Substitutions in a minibinder against a Bacilli aspartyl protease

Target, an aspartyl protease from Bacilli (possibly a single domain of it): MQLIFENGLLLSTIEICYKGKRKCLNRVAIDSGSSHSFIDIDSVQDLGVAFENGDPIVRHFGIGGSEYSFSKILDYVKIGEKTFHKVPVDFGPLREWDIHGLIGLDILKSGEFLLDLKHLKLITMDERKLA

Starting design, a minibinder of 94 residues: SISRPELAEELRQALARFKVSIIEEMAAYARELGLDTEETREMTVRMADQMGAVLMRNFAANPGMTPEEARGDLETIKRAARHFLRRKLRLLAQ

Predicted structure:
Amino acid sequence: MQLIFENGLLLSTIEICYKGKRKCLNRVAIDSGSSHSFIDIDSVQDLGVAFENGDPIVRHFGIGGSEYSFSKILDYVKIGEKTFHKVPVDFGPLREWDIHGLIGLDILKSGEFLLDLKHLKLITMDERKLA
Amino acid sequence: SISRPELAEELRQALARFKVSIIEEMAAYARELGLDTEETREMTVRMADQMGAVLMRNFAANPGMTPEEARGDLETIKRAARHFLRRKLRLLAQ
């Protein structure tokens, strides 16, 4: 998957699905420094993602200070050629930079991705073996 | 200077006041949307209780939290609760 390097960030485009509704979400940063993946709640209003009683609530620390988020289980997240099913993802405001989400270690490690910084690509081990 | 038990009590009292105010605020907003019902009022009550419990759990888990950090976290959780509730009501109005 081709990445964009902009303002010190590696930006991707992912596909997410929530309760059968799909959305391609651009400007999602690759963030190996985060343990959890995070989506800007205001970028997904059209998916009907909203807090419901009983959703886990998590305090998230960012460059702009601390924020609270809630967790939802997405039907799937597709990143390049990999699809992750029933993925817990945190949703809340992202107050910094024009980004719509963060892909953290929860997904990056599970997907066994390789980051090619020379060509700005996120590659799976399966893609590497087939090339 | 304030002790941790005194700060915890301050936070609990502030959360109790917030619960009263957020119930009234969300009822007024729900009336604007035609959604002021027992169900939406109960939703607000449960959200306020859950958010209060989260605040107090985070405080207890962080013994090094300063009074300023604890009060800041209180203001952050109030903003989050308001944001989540207003968004939920707008979604229900669609």

The site on the target comprised a helical patch (I41, D42, Q45, D46), a loop running from G48 to D55, and strands carrying I57 to R59, S66 to F70 and F91, with P93 in a nearby loop. The binder faced it with its second and third helices. None of these binders was made or assayed, and all structures and outcomes were computed. Each candidate was built on the best design up to that point, called the working design, and compared with it.

R79F, in helix 3, was predicted to be unfavorable against the protease. The binder's arginine had sat near the like charge of target R95, whereas the phenylalanine lay against target P93, and binder Q50 picked up a contact with target F51. Exchanging a possible repulsion for a nonpolar contact would ordinarily help, so the contacts did not explain the result. The substitution was dropped.

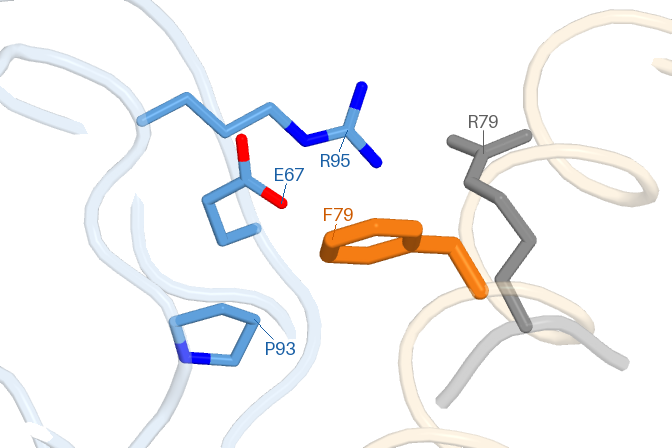
R79F near target E67, P93 and R95, with the old side chain in gray, the new one in orange and target residues in blue. In every panel, a dashed line is a polar contact in that particular model; only those that persist from model to model count as bonds in the text.

Q50F, in helix 2, amounted to a large loss for predicted binding. The glutamine had hydrogen-bonded to the backbone of target G54 and D55 while resting on I57. With phenylalanine there, the binder could not be placed reliably on the target. A phenyl ring cannot replace an amide's hydrogen bonds, which probably mattered beside this exposed loop backbone.

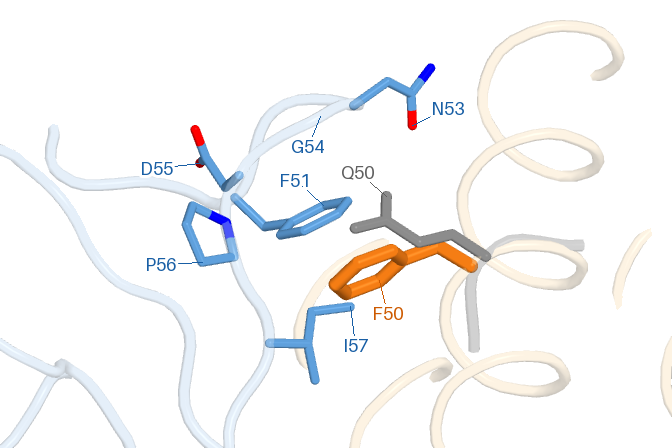
Q50F overlaid on the working design's pose, beside target F51, G54, D55 and I57.

The next candidate paired Q50F with F84Y in helix 3, and was computed to be a severe regression from the working design. Binder F84 had nestled against target F51, S69 and F70, but the double variant gave no trustworthy arrangement in which to inspect the tyrosine. Since Q50F alone had already done great damage, the effect of the added hydroxyl could not be judged. Neither substitution was kept.

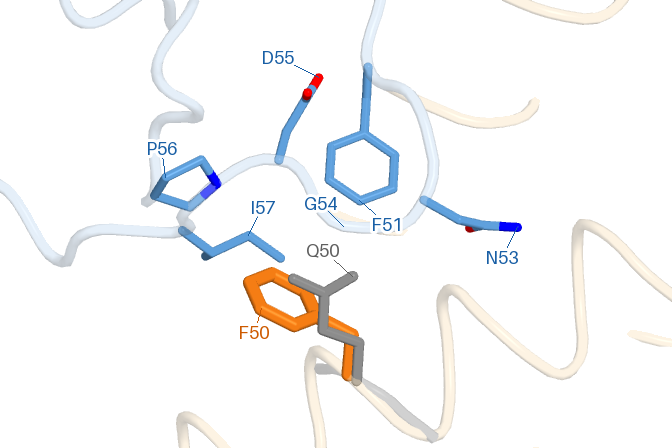
Q50F from the double variant, overlaid on the working design's pose near target G54, D55 and I57.

Carrying T76A in helix 3, the binder was predicted to bind more strongly than the working design. The threonine had touched target Y68; the alanine touched both Y68 and S66, and binder D73 gained a hydrogen bond to target S66. Removing a branched side chain may have let the helix settle closer to the strand, and alanine also suits helices better than threonine does. T76A entered the working design.

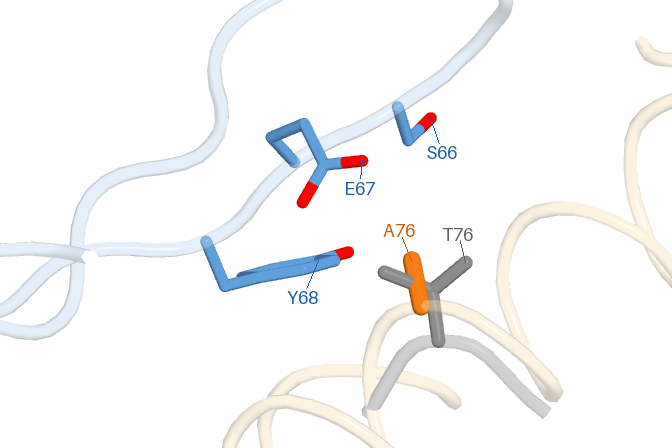
T76A opposite target S66, E67 and Y68.

F84A, in helix 3, was unfavorable in the prediction. Where the ring had met target F51, S69 and F70, the alanine only grazed F51. Binder K88 gained a hydrogen bond to the backbone of target F51, but this apparently did not make up for leaving the aromatic patch unfilled. F84 stayed.

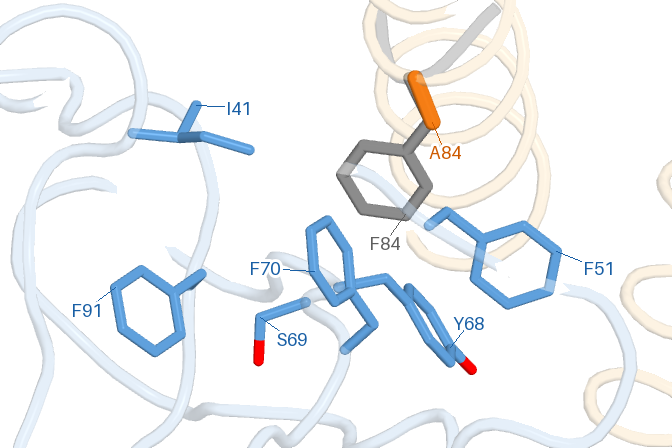
F84A among target I41, F51, S69, F70 and F91.

D73V with I77V, both in helix 3, came out as a heavy loss for modelled binding. Binder D73 had formed a salt bridge with target R59 and hydrogen bonds with S66 and Y68, and binder I77 had leaned on that same tyrosine. The variant had no dependable binding pose. Valine offers no polar group at position 73 and less reach at 77, but this candidate could not separate the two effects, and it was discarded.

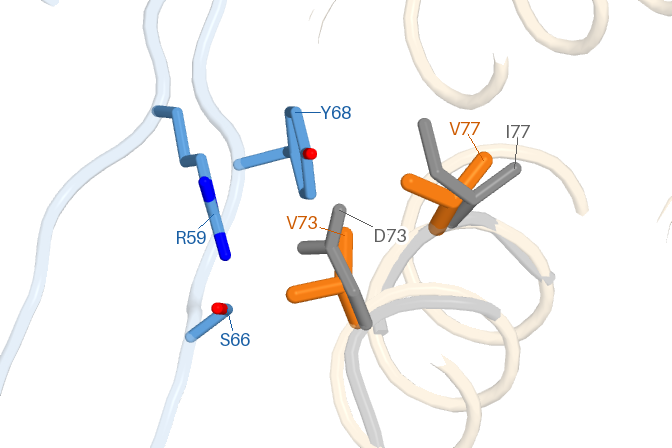
D73V and I77V superimposed on the working design's pose, with target R59, S66 and Y68.

The candidate with R87H, further along helix 3, was a predicted improvement on the working design. The arginine had lain against target I41 and Q45 and formed a salt bridge with D42. Histidine gave up the salt bridge, kept the packing, and added a contact with target A50 and a hydrogen bond to the backbone of V49. Binder K88 also gained contact with target A50 and a hydrogen bond to the F51 backbone. A compact polar ring seemed to fit this loop better than a long charged chain, and R87H was carried forward.

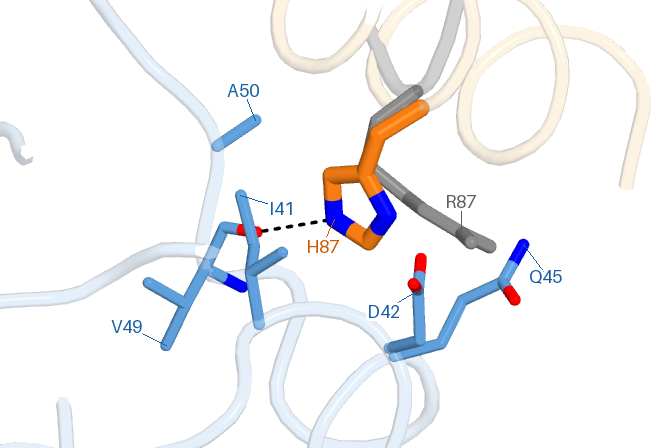
R87H beside target I41, D42, Q45, V49 and A50.

With D73L in helix 3, the binder was expected to be far weaker than the working design. Leucine still touched target R59 and Y68, but the salt bridge to R59 and the hydrogen bonds to S66 and Y68 were gone. Binder A76 also lost target S66, and binder K88 lost its salt bridge with target E52. Because packing at position 73 survived, the aspartate's charge and hydrogen bonding were probably what counted. D73 was retained.

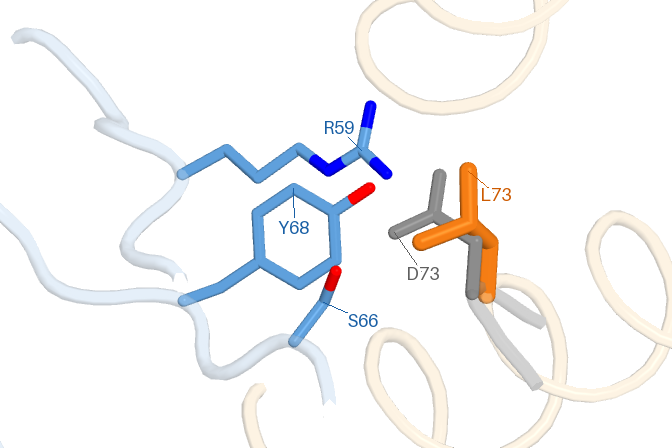
D73L facing target R59, S66 and Y68.

H83F, in helix 3, had essentially no predicted effect on binding. The histidine had hydrogen-bonded to target D42 and touched P93, while the phenylalanine spread across target I41, G92 and P93. Binder Q50 meanwhile lost contact with target I57. The broader packing may have roughly offset these losses, and the working design kept H83.

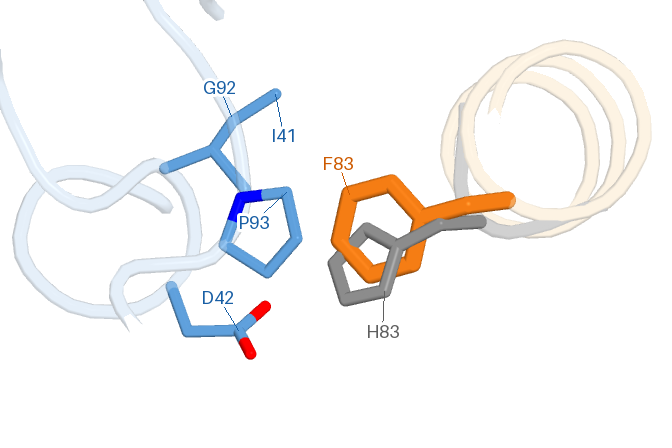
H83F next to target I41, D42, G92 and P93.

L91V, near the end of helix 3, was a gain for computed binding. The leucine had met only target G48, whereas the valine sat against Q45, G48 and A50. Binder Q94 gained a hydrogen bond to the backbone of target Q45, although binder R79 lost a salt bridge with target E67. The shorter side chain plausibly let the end of the helix draw closer to the target. L91V was adopted.

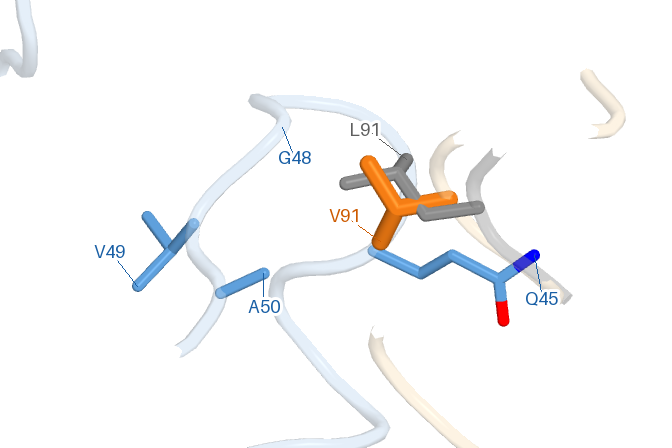
L91V alongside target Q45, G48, V49 and A50.

The candidate combining D73P and A76V in helix 3 was a steep predicted regression, and no credible placement on the target emerged. It removed the aspartate's polar links to target R59, S66 and Y68, and put a branched residue back where alanine had fitted against S66 and Y68. Proline also tends to disrupt helices. Any of these could have contributed, and both substitutions were set aside.

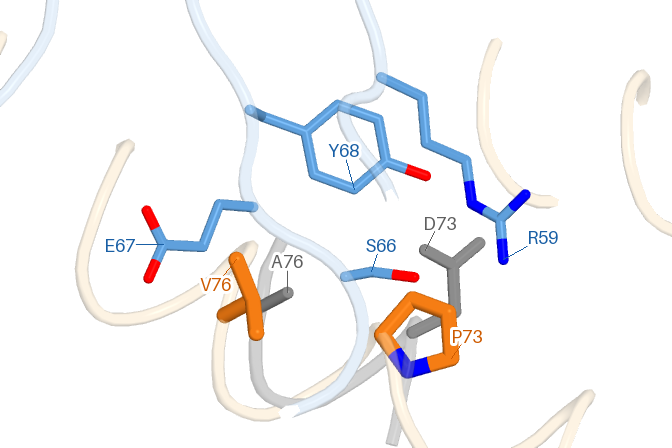
D73P and A76V overlaid on the working design's pose, near target R59, S66, E67 and Y68.

Carrying M47D and N58Y, both in helix 2, the binder was modelled as stronger than the working design. D47 kept the methionine's contact with target F51 and added a hydrogen bond to N53. Y58 replaced the asparagine's hydrogen bond to target Y68 with one to the backbone of R59, and lay against both residues. Binder Q50 and the backbone of R46 also hydrogen-bonded to target N53. Binder R79 regained its salt bridge with target E67, while binder K88 lost its own with E52. Both substitutions were carried forward, though this comparison alone could credit neither.

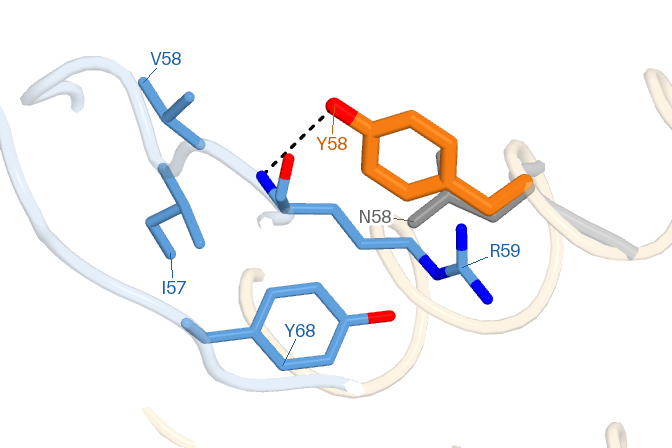
N58Y beside target I57, V58, R59 and Y68.

Y58N, which restored the asparagine in helix 2 while leaving D47 in place, was about neutral in the prediction. N58 touched target R59 and again hydrogen-bonded to Y68, while binder V54 lost contact with that tyrosine. The near tie suggested that M47D, perhaps through the hydrogen bonds around target N53, had supplied most of the preceding gain. The working design retained Y58.

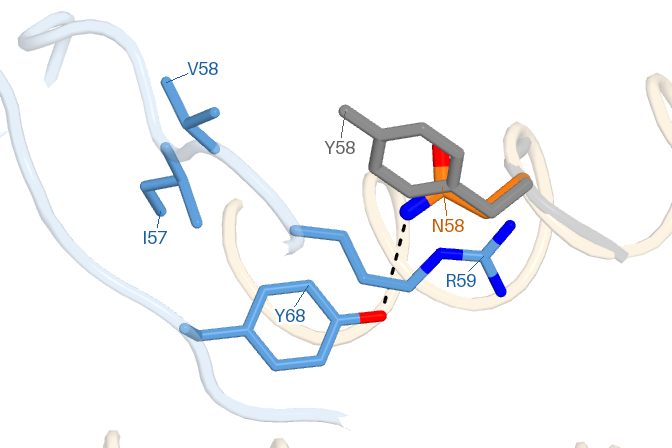
Y58N beside target I57, V58, R59 and Y68.

L55Y with Y58R, both in helix 2, made little difference to predicted binding. Position 55 only brushed target Y68 with either side chain. R58 still rested on target R59 and Y68, but lacked the backbone hydrogen bond and brought a positive charge close to R59. Binder M51 shifted from target I57 to F51, binder V54 lost target Y68, and binder D47 lost its hydrogen bond to target N53. The contacts did not show why this cost so little. Neither substitution was taken up.

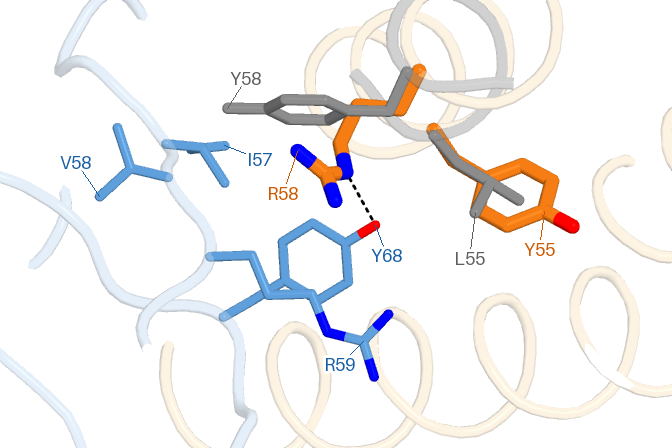
L55Y and Y58R near target I57, V58, R59 and Y68.

The candidate with V45A, in helix 2, showed no real computed change from the working design. Neither side chain made a consistent contact with the target, which probably explained the indifference, although binder M51 gained a contact with target F51. V45 stayed.

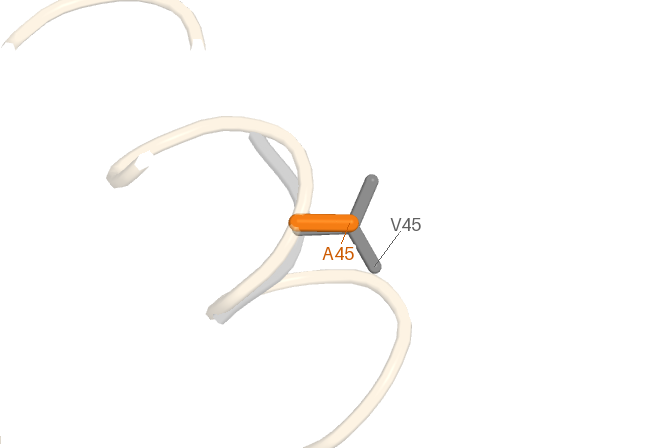
V45A, with no target residue close enough to be drawn.

With R46Q in helix 2 and K88R in helix 3, the binder was expected to bind about as well as the working design. Position 46 hydrogen-bonded to target N53 through its backbone, so glutamine could do the same. R88 kept the lysine's contact with target A50 but lost the packing and backbone hydrogen bond at F51, and binder D47 lost its bond to target N53. Those interactions appeared dispensable in this setting, and the working design was left unchanged.

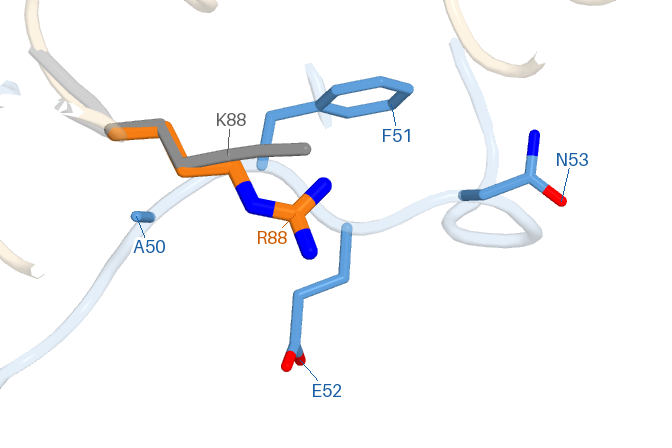
K88R by target A50, F51, E52 and N53.

F84H, in helix 3, was predicted to be unfavorable. Of the phenylalanine's target partners F51, S69 and F70, histidine retained only F70. Elsewhere, binder M51 gained target F51, binder R79 bonded to the backbone of target S66, and binder Y58 traded packing on target Y68 for a hydrogen bond to R59. Binder D47 and V91 lost their links to target N53 and Q45, respectively. As with alanine, a smaller and less hydrophobic side chain seemed to cover this patch poorly, and F84 was kept.

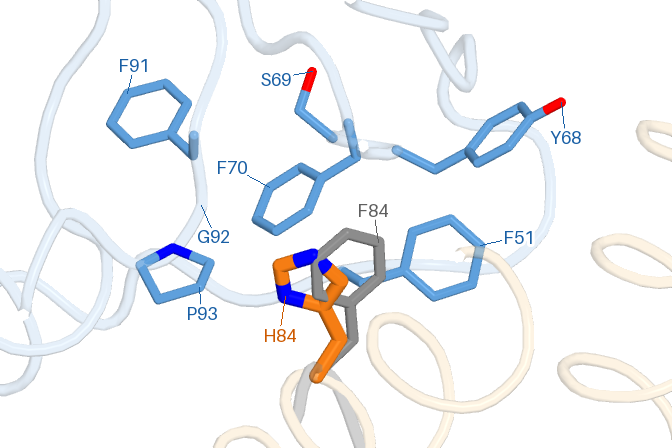
F84H among target F51, S69, F70, F91 and P93.

The best design overall carried M47D, N58Y, T76A, R87H and L91V. It was predicted to bind far better than the starting design, and its interface was modelled with confidence.

Final design: SISRPELAEELRQALARFKVSIIEEMAAYARELGLDTEETREMTVRDADQMGAVLMRYFAANPGMTPEEARGDLEAIKRAARHFLRHKLRVLAQ

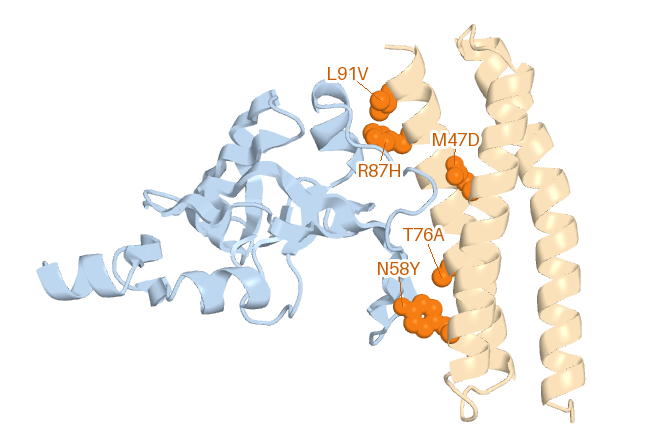
The whole final complex, with the target in pale blue, the binder in pale orange and the side chains that differ from the start as orange spheres.

Taken together, the predictions favored a binder that matched the polar and aromatic parts of this site separately. The clearest preferences were an aspartate at binder position 73 for target R59, S66 and Y68, a glutamine at 50 for the backbone of target G54 and D55, and a phenylalanine at 84 for target F51 and F70. Compact side chains were favored at three places along helix 3: alanine at 76 against target S66 and Y68, histidine at 87 by the backbone of target V49, and valine at 91 against target Q45, G48 and A50. An aspartate at 47, near target N53, also appeared helpful, although its own hydrogen bond could be lost at little cost. Binder M51, V54 and I77 supplied nonpolar packing on target I57 and Y68 but were never varied alone, while binder positions 45, 46, 55, 58, 83 and 88 tolerated the replacements tried. The predictions argued against phenylalanine at 79, against smaller or more polar residues at 84, and most strongly against exchanging the hydrogen-bonding side chains at 50 and 73 for hydrophobic ones.